# How a small helical binder meets an F420-dependent oxidoreductase

## The starting design and how it sits

The target is a PPOX class F420-dependent oxidoreductase from Chloroflexota; the sequence shown may be one domain of it. The binder is a 73-residue minibinder.

Target sequence: MTAFPHLQGQQYMSLTTFRKNGQPVPTPVWFAQVGDKLYVYTSNLSGKAKRLSHTTRVTVAPCTASGKVIGDVQEAEARIMRPDEEHTALTAINRKYGMVKRAIDLLNRVTRLLRRDTSGSKAIYLEIVAA

Starting binder sequence: MSYYEIYLIIRAFVRFVIEEDERKGPYSERARETARRLMELLDEALSNPEHLEDYADEVARIHDELKEELGFI

Every structure here is computed, not measured, and so is every outcome: each edit is judged by comparing how a structure prediction model scores the interfaces. Whether any of these designs really binds is unknown.

In the starting model, the binder's helices 1 and 3 lie against a target helix. Tyr3, Ile6, Tyr7, Ile9 and Phe13 of helix 1 meet the target's Leu107, Val110, Leu113 and Leu114. Helix 3 adds Ala56, Val59 and Ala60 against Leu114, then a polar stretch: His63, Asp64, Lys67 and Glu68. A loop around Pro26 and Ser28 reaches the target's Ser66, and the C-terminal tail, Gly71 to Ile73, lies near Trp30, Tyr41 and Lys48.

Each trial starts from the running best, which changes only when a trial improves on it.

## The tail, the loop and the middle of helix 3

Tell me what Phe72→Leu, in the binder's tail, does to predicted affinity for the target.

It leaves it about unchanged, so the running best stays as it was. Phe72 sits against the target's Trp30 and Ile104, and Leu72 touches the same two residues. Both side chains are greasy, which probably suits this nonpolar spot.

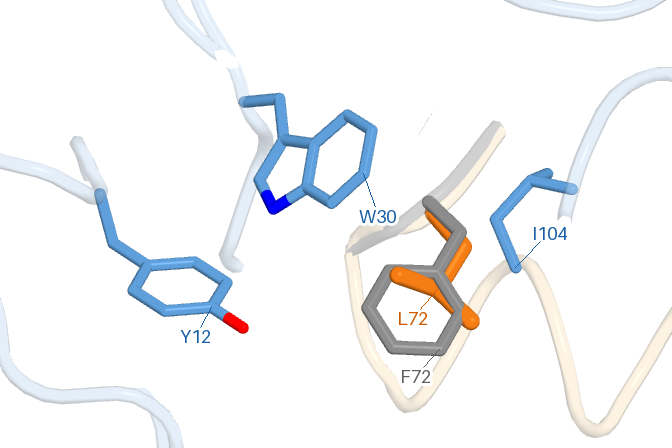
Phe72→Leu beside the target's Tyr12, Trp30 and Ile104, with the old side chain in gray, the new one in orange and the target in blue. In every panel, a dashed line is a polar contact in that particular model; the text follows the consensus of the predictions, so the two can differ.

Would the binder be predicted to bind better or worse after Pro26→Lys in the loop and Lys67→Met on helix 3, made together?

Better, and both edits join the running best. Lys26 keeps the backbone hydrogen bond to the target's Ser66 and adds contact with Ala65. At 67, a hydrogen bond to Asn108 gives way to contact with Ile104 and Leu107. Methionine's nonpolar side chain plausibly suits those neighbors, but the trial cannot divide the gain between the two edits.

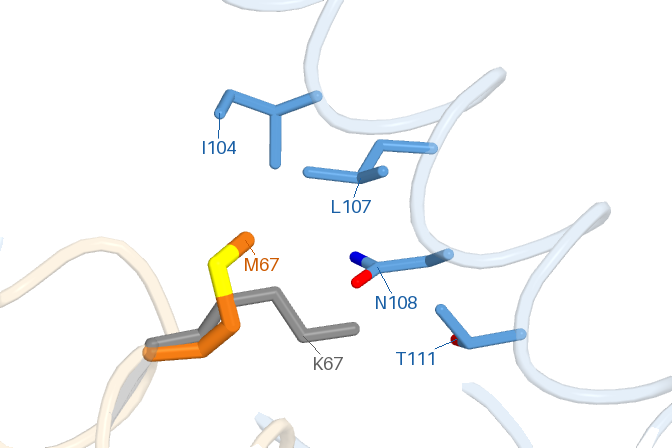
Lys67→Met near the target's Ile104, Leu107, Asn108 and Thr111.

Does the Phe13→Val, His63→Tyr variant still hold onto the target as well as before, by prediction?

No, it is expected to hold on less well, and neither edit is kept. Val13 still touches the target's Leu107, as Phe13 did. Tyr63 keeps His63's contacts with Leu107 and Thr111 and adds Asn108, with a hydrogen bond. Meanwhile the binder's Met67 loses Ile104 and Leu107. That loss may contribute, but which edit is responsible stays open.

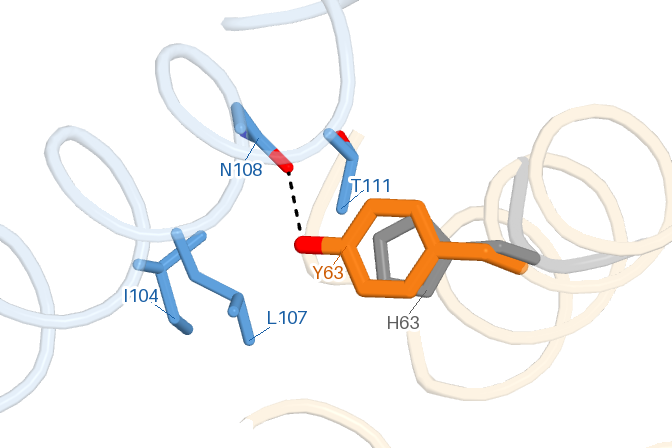
His63→Tyr near the target's Ile104, Leu107, Asn108 and Thr111.

Tell me what Phe72→Arg does to predicted affinity for the target.

It lowers it by a large margin, and Phe72 stays. Arg72 still reaches Trp30 and Ile104, so the list of neighbors does not show the problem. A likely reason is charge: arginine brings a positive group to a spot where phenylalanine and leucine both do well.

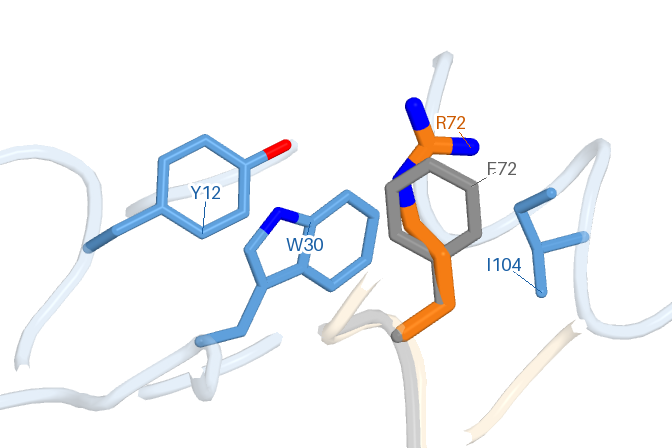
Phe72→Arg beside the target's Tyr12, Trp30 and Ile104.

## The loop by Ala65, and its neighbors

Would the binder be predicted to bind better or worse after Lys26→Tyr and Ser28→His, two edits in the same loop?

Worse, apparently, so the loop is left alone. Tyr26 still touches the target's Ala65 but loses the backbone hydrogen bond to Ser66. His28 keeps Ser28's contact with Ser66, while the binder's Tyr27, between them, loses Ala65. Two larger side chains may disturb the loop's fit, though the edits are not separated.

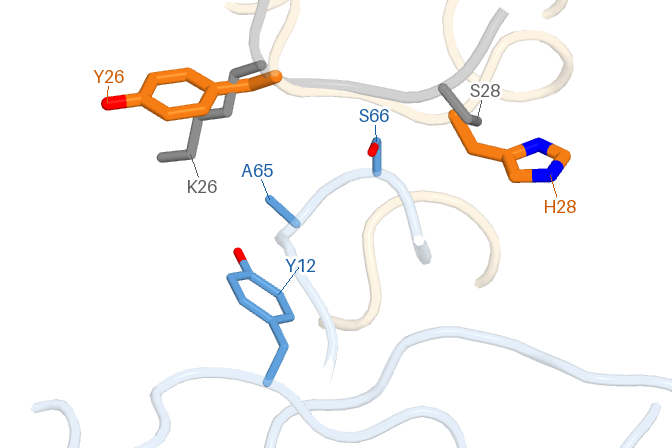
Lys26→Tyr and Ser28→His near the target's Tyr12, Ala65 and Ser66.

Does the Lys26→Leu variant still hold onto the target as well as before, by prediction?

Yes, about as well, which is not enough to replace the running best. Leu26 gives up Lys26's contact with Ala65 but keeps the backbone hydrogen bond to Ser66. The side chain's charge therefore seems to matter little here.

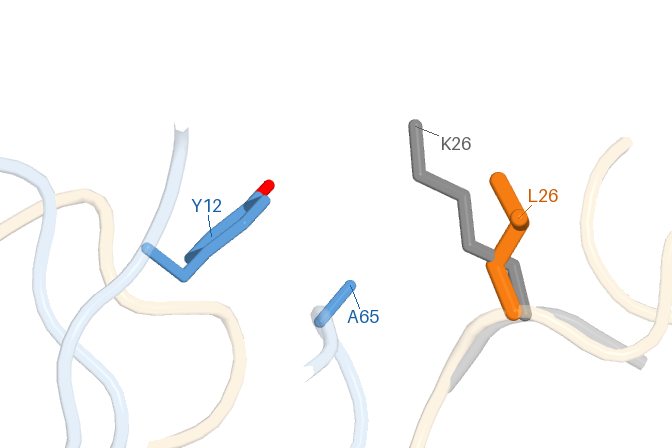
Lys26→Leu near the target's Tyr12 and Ala65.

Tell me what His63→Ser, on helix 3, does to predicted affinity for the target.

It leaves it about the same, and His63 stays. His63 touches the target's Leu107 and Thr111; the much smaller Ser63 makes only slight contact with Thr111. Nearby, Met67 gains Asn108 but loses Ile104, and Met1 loses Val110. With so much contact gone, the level result is not explained by the contacts.

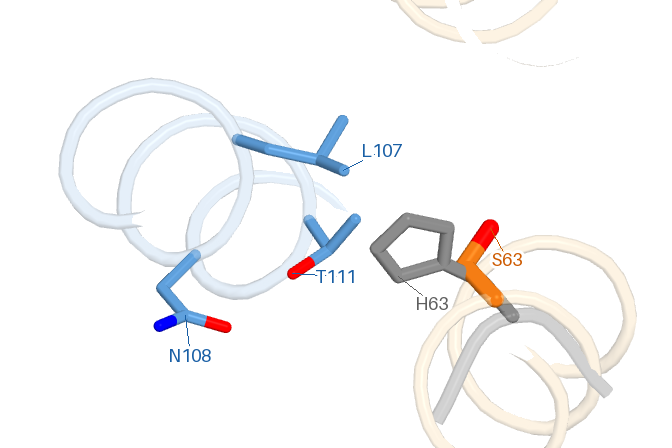
His63→Ser near the target's Leu107, Asn108 and Thr111.

Would the binder be predicted to bind better or worse after Lys26→Ile in the loop and Ile73→Phe at the very end of the tail?

Neither; it should be similar, and the running best stands. Ile26 loses Ala65 but keeps the backbone hydrogen bond to Ser66. Phe73 keeps Ile73's contacts with the target's Tyr41 and Thr42, and its backbone hydrogen bond to Lys48, while adding Ser43 and Asn108. The larger ring finds more neighbors, yet the pair brings no clear gain.

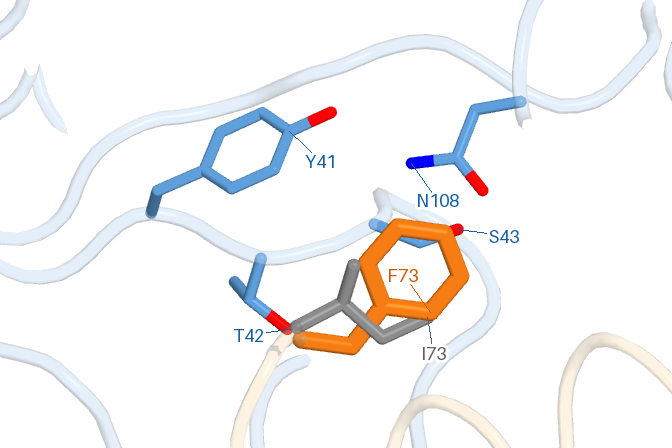
Ile73→Phe near the target's Tyr41, Thr42, Ser43 and Asn108.

## The acidic residues of helix 3, and the tail beside them

Does the Glu53→Asp, Glu69→Asp variant still hold onto the target as well as before, by prediction?

Yes, about as well, and the running best is unchanged. Glu53 forms a salt bridge with the target's Arg116, which the shorter Asp53 loses. Residue 69 only grazes Pro28 before and after, and Met1 loses Val110. The salt bridge at 53 probably adds little.

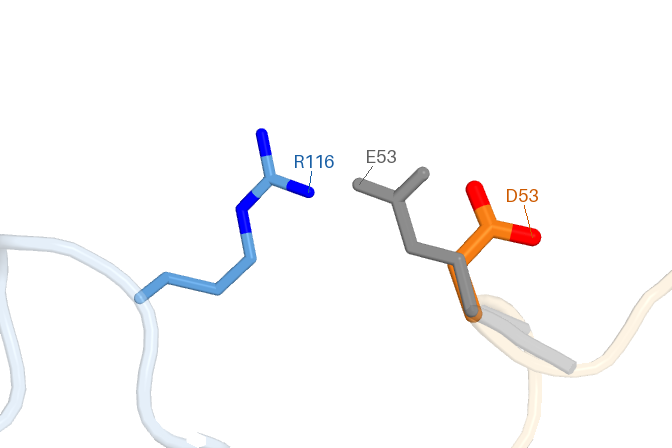
Glu53→Asp near the target's Arg116.

Tell me what Glu68→Tyr on helix 3 and Phe72→Ile in the tail do together to predicted affinity for the target.

They lower it, and neither is carried forward. Glu68 touches the target's Ser46, hydrogen-bonds to the backbone of Gly47 and forms a salt bridge with Lys48. Tyr68 loses all three and only brushes Pro28. Ile72 still meets Trp30 and Ile104. Losing a negative charge opposite Lys48 may well be costly, but the trial does not isolate it.

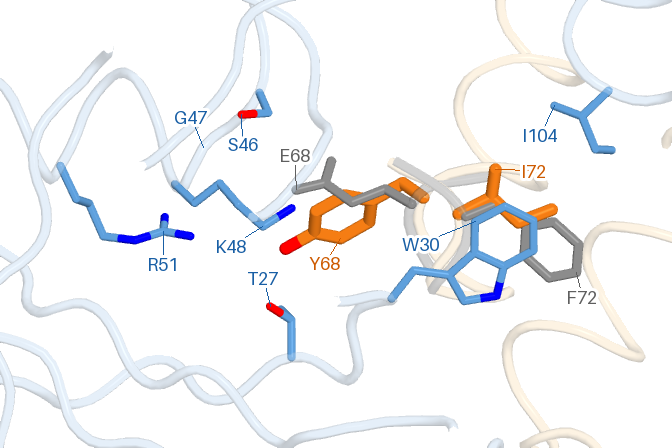
Glu68→Tyr and Phe72→Ile near the target's Thr27, Trp30, Ser46, Gly47, Lys48, Arg51 and Ile104.

Would the binder be predicted to bind better or worse after Lys26→Ile and Glu53→Asp?

Neither; the two versions come out about level, and the running best stays. Ile26 again gives up Ala65 and keeps the backbone hydrogen bond to Ser66, and Asp53 again loses the salt bridge with Arg116. Neither lost contact seems to carry much weight.

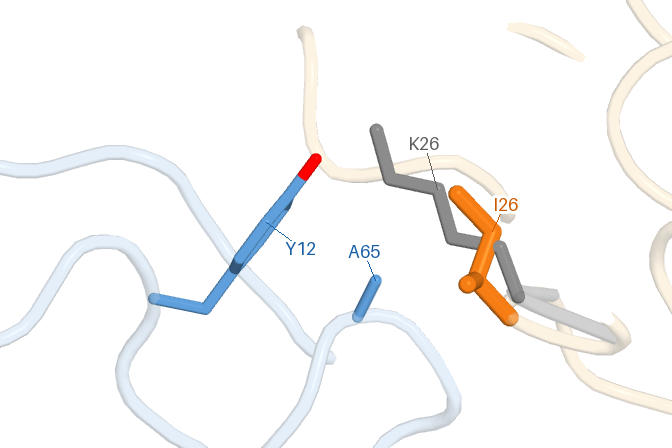
Lys26→Ile near the target's Tyr12 and Ala65.

Does the His63→Tyr, Phe72→Glu variant still hold onto the target as well as before, by prediction?

No, it is expected to hold on far less well, and both edits are dropped. The model cannot place either new side chain reliably, so there are no new contacts to interpret. Glutamate puts a negative charge where Phe72 met Trp30 and Ile104, a plausible source of trouble, though the two edits come together.

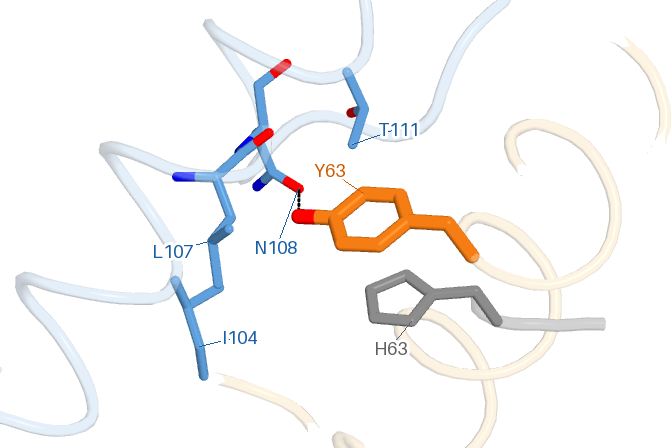
His63→Tyr near the target's Ile104, Leu107, Asn108 and Thr111.

## The loop again, and the face of helix 1

Tell me what Lys26→Arg does to predicted affinity for the target.

It leaves it about the same, so Lys26 remains. Arg26 keeps both the contact with Ala65 and the backbone hydrogen bond to Ser66. One long, positively charged side chain replaces another, so a small effect is unsurprising.

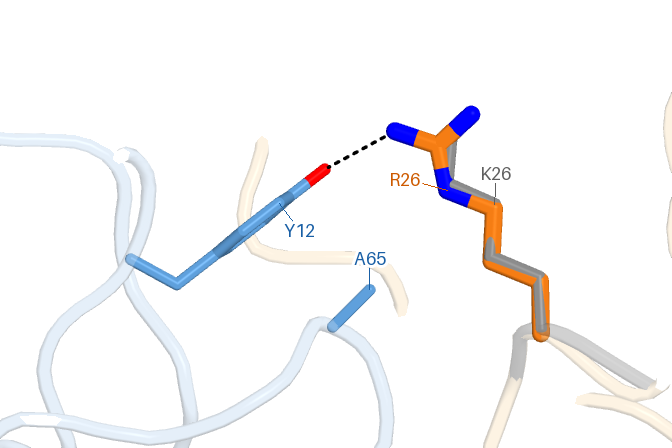
Lys26→Arg near the target's Tyr12 and Ala65.

Would the binder be predicted to bind better or worse after Tyr3→Phe and Tyr7→Phe on helix 1?

Neither; it should be similar, and both tyrosines stay. All four side chains, old and new, rest on the target's Leu114. The edits remove only the hydroxyl groups, which seem to add little beside a leucine.

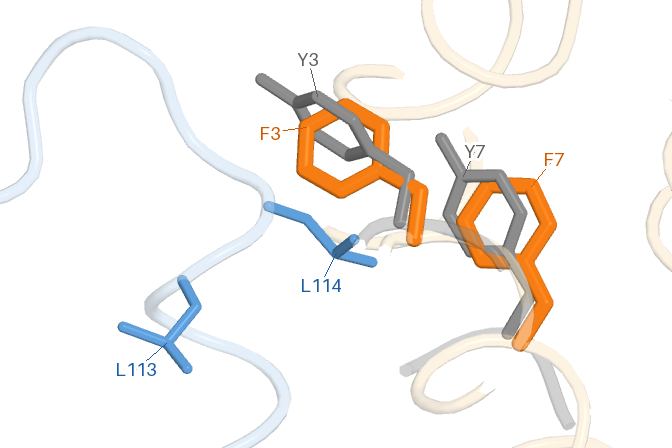
Tyr3→Phe and Tyr7→Phe near the target's Leu113 and Leu114.

## Where helix 3 and the last tail residue meet the target

Does the Asp64→Trp, Ile73→Tyr variant still hold onto the target as well as before, by prediction?

Yes, and even better, so both edits enter the running best. Asp64 has a salt bridge with the target's Arg115; Trp64 trades it for contact with Asn108, Thr111, Arg112 and Ser121. Tyr73 keeps Tyr41, Thr42 and the backbone hydrogen bond to Lys48. It also reaches Ser43 and Ala123, and its side chain hydrogen-bonds to Arg112, Ser121 and the backbone of Ala123. Large aromatic side chains probably cover more of this surface, but the pair shares the credit.

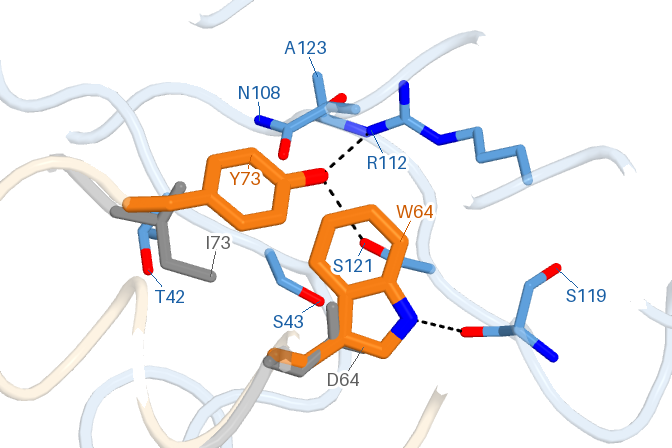
Asp64→Trp and Ile73→Tyr near the target's Thr42, Ser43, Asn108, Arg112, Ser119, Ser121 and Ala123.

Tell me what His63→Tyr, now beside Trp64, does to predicted affinity for the target.

It raises it, and Tyr63 is carried forward. His63 touches Leu107 and Thr111 and hydrogen-bonds to Asn108 and Thr111. Tyr63 touches all three and hydrogen-bonds to both the side chain and the backbone of Asn108. Its larger ring and hydroxyl plausibly suit this mixed surface. The same edit sat in two earlier losing pairs, so its partners or its surroundings then may have mattered.

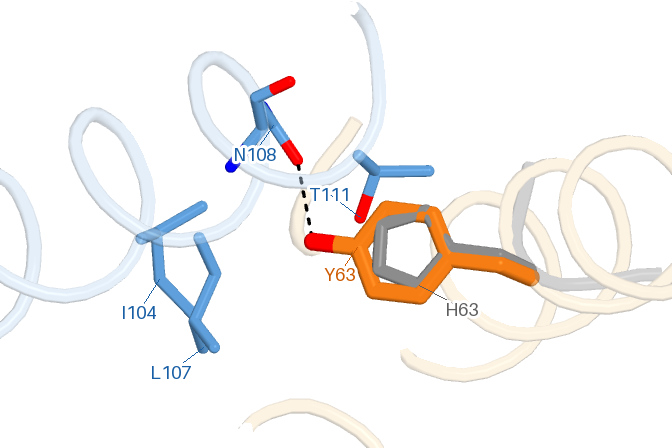
His63→Tyr near the target's Ile104, Leu107, Asn108 and Thr111.

The overall best is this last variant, predicted to be far better than the start. It carries Pro26→Lys, His63→Tyr, Asp64→Trp, Lys67→Met and Ile73→Tyr.

Final binder sequence: MSYYEIYLIIRAFVRFVIEEDERKGKYSERARETARRLMELLDEALSNPEHLEDYADEVARIYWELMEELGFY

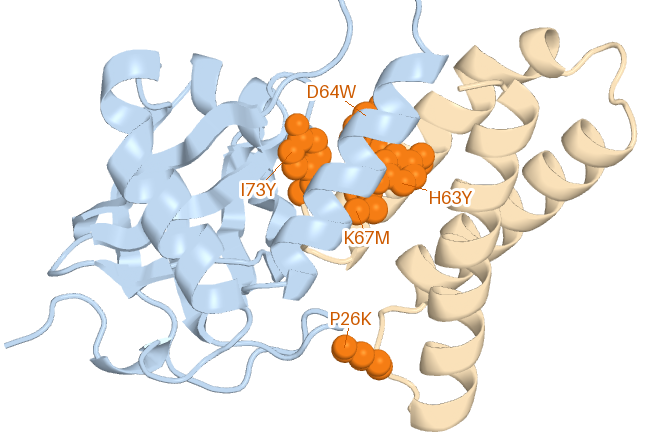
The whole final complex, with the target in pale blue, the binder in pale orange and the side chains that differ from the start as orange spheres.

## What this target wants from a binder

The predictions favor a greasy helix 1 against the target's Leu107, Val110, Leu113 and Leu114. At 3 and 7, phenylalanine serves about as well as tyrosine.

On helix 3, they favor tyrosine at 63 once Trp64 and Tyr73 are present; before that, even serine held level. Tryptophan at 64 and tyrosine at 73 are favored as a pair, while phenylalanine at 73, tried with another edit, brought no clear gain. Methionine at 67 came in with Lys26, so its own share is unknown. Glutamate at 68 looks worth keeping opposite Lys48, though its replacement was tested only alongside Phe72→Ile. The salt bridge from 53 to Arg116 seems dispensable.

Position 72 wants a nonpolar side chain beside Trp30 and Ile104. Phenylalanine and leucine are about equal, isoleucine is unresolved, and charge is the thing to avoid: arginine alone is predicted to be far worse, and glutamate was part of a pair that fared as badly.

Position 26 is forgiving: lysine, arginine and leucine come out level, and isoleucine did so in two pairs. All of them keep the backbone hydrogen bond to Ser66. The loop edit to be wary of is tyrosine at 26 with histidine at 28, where that bond is lost.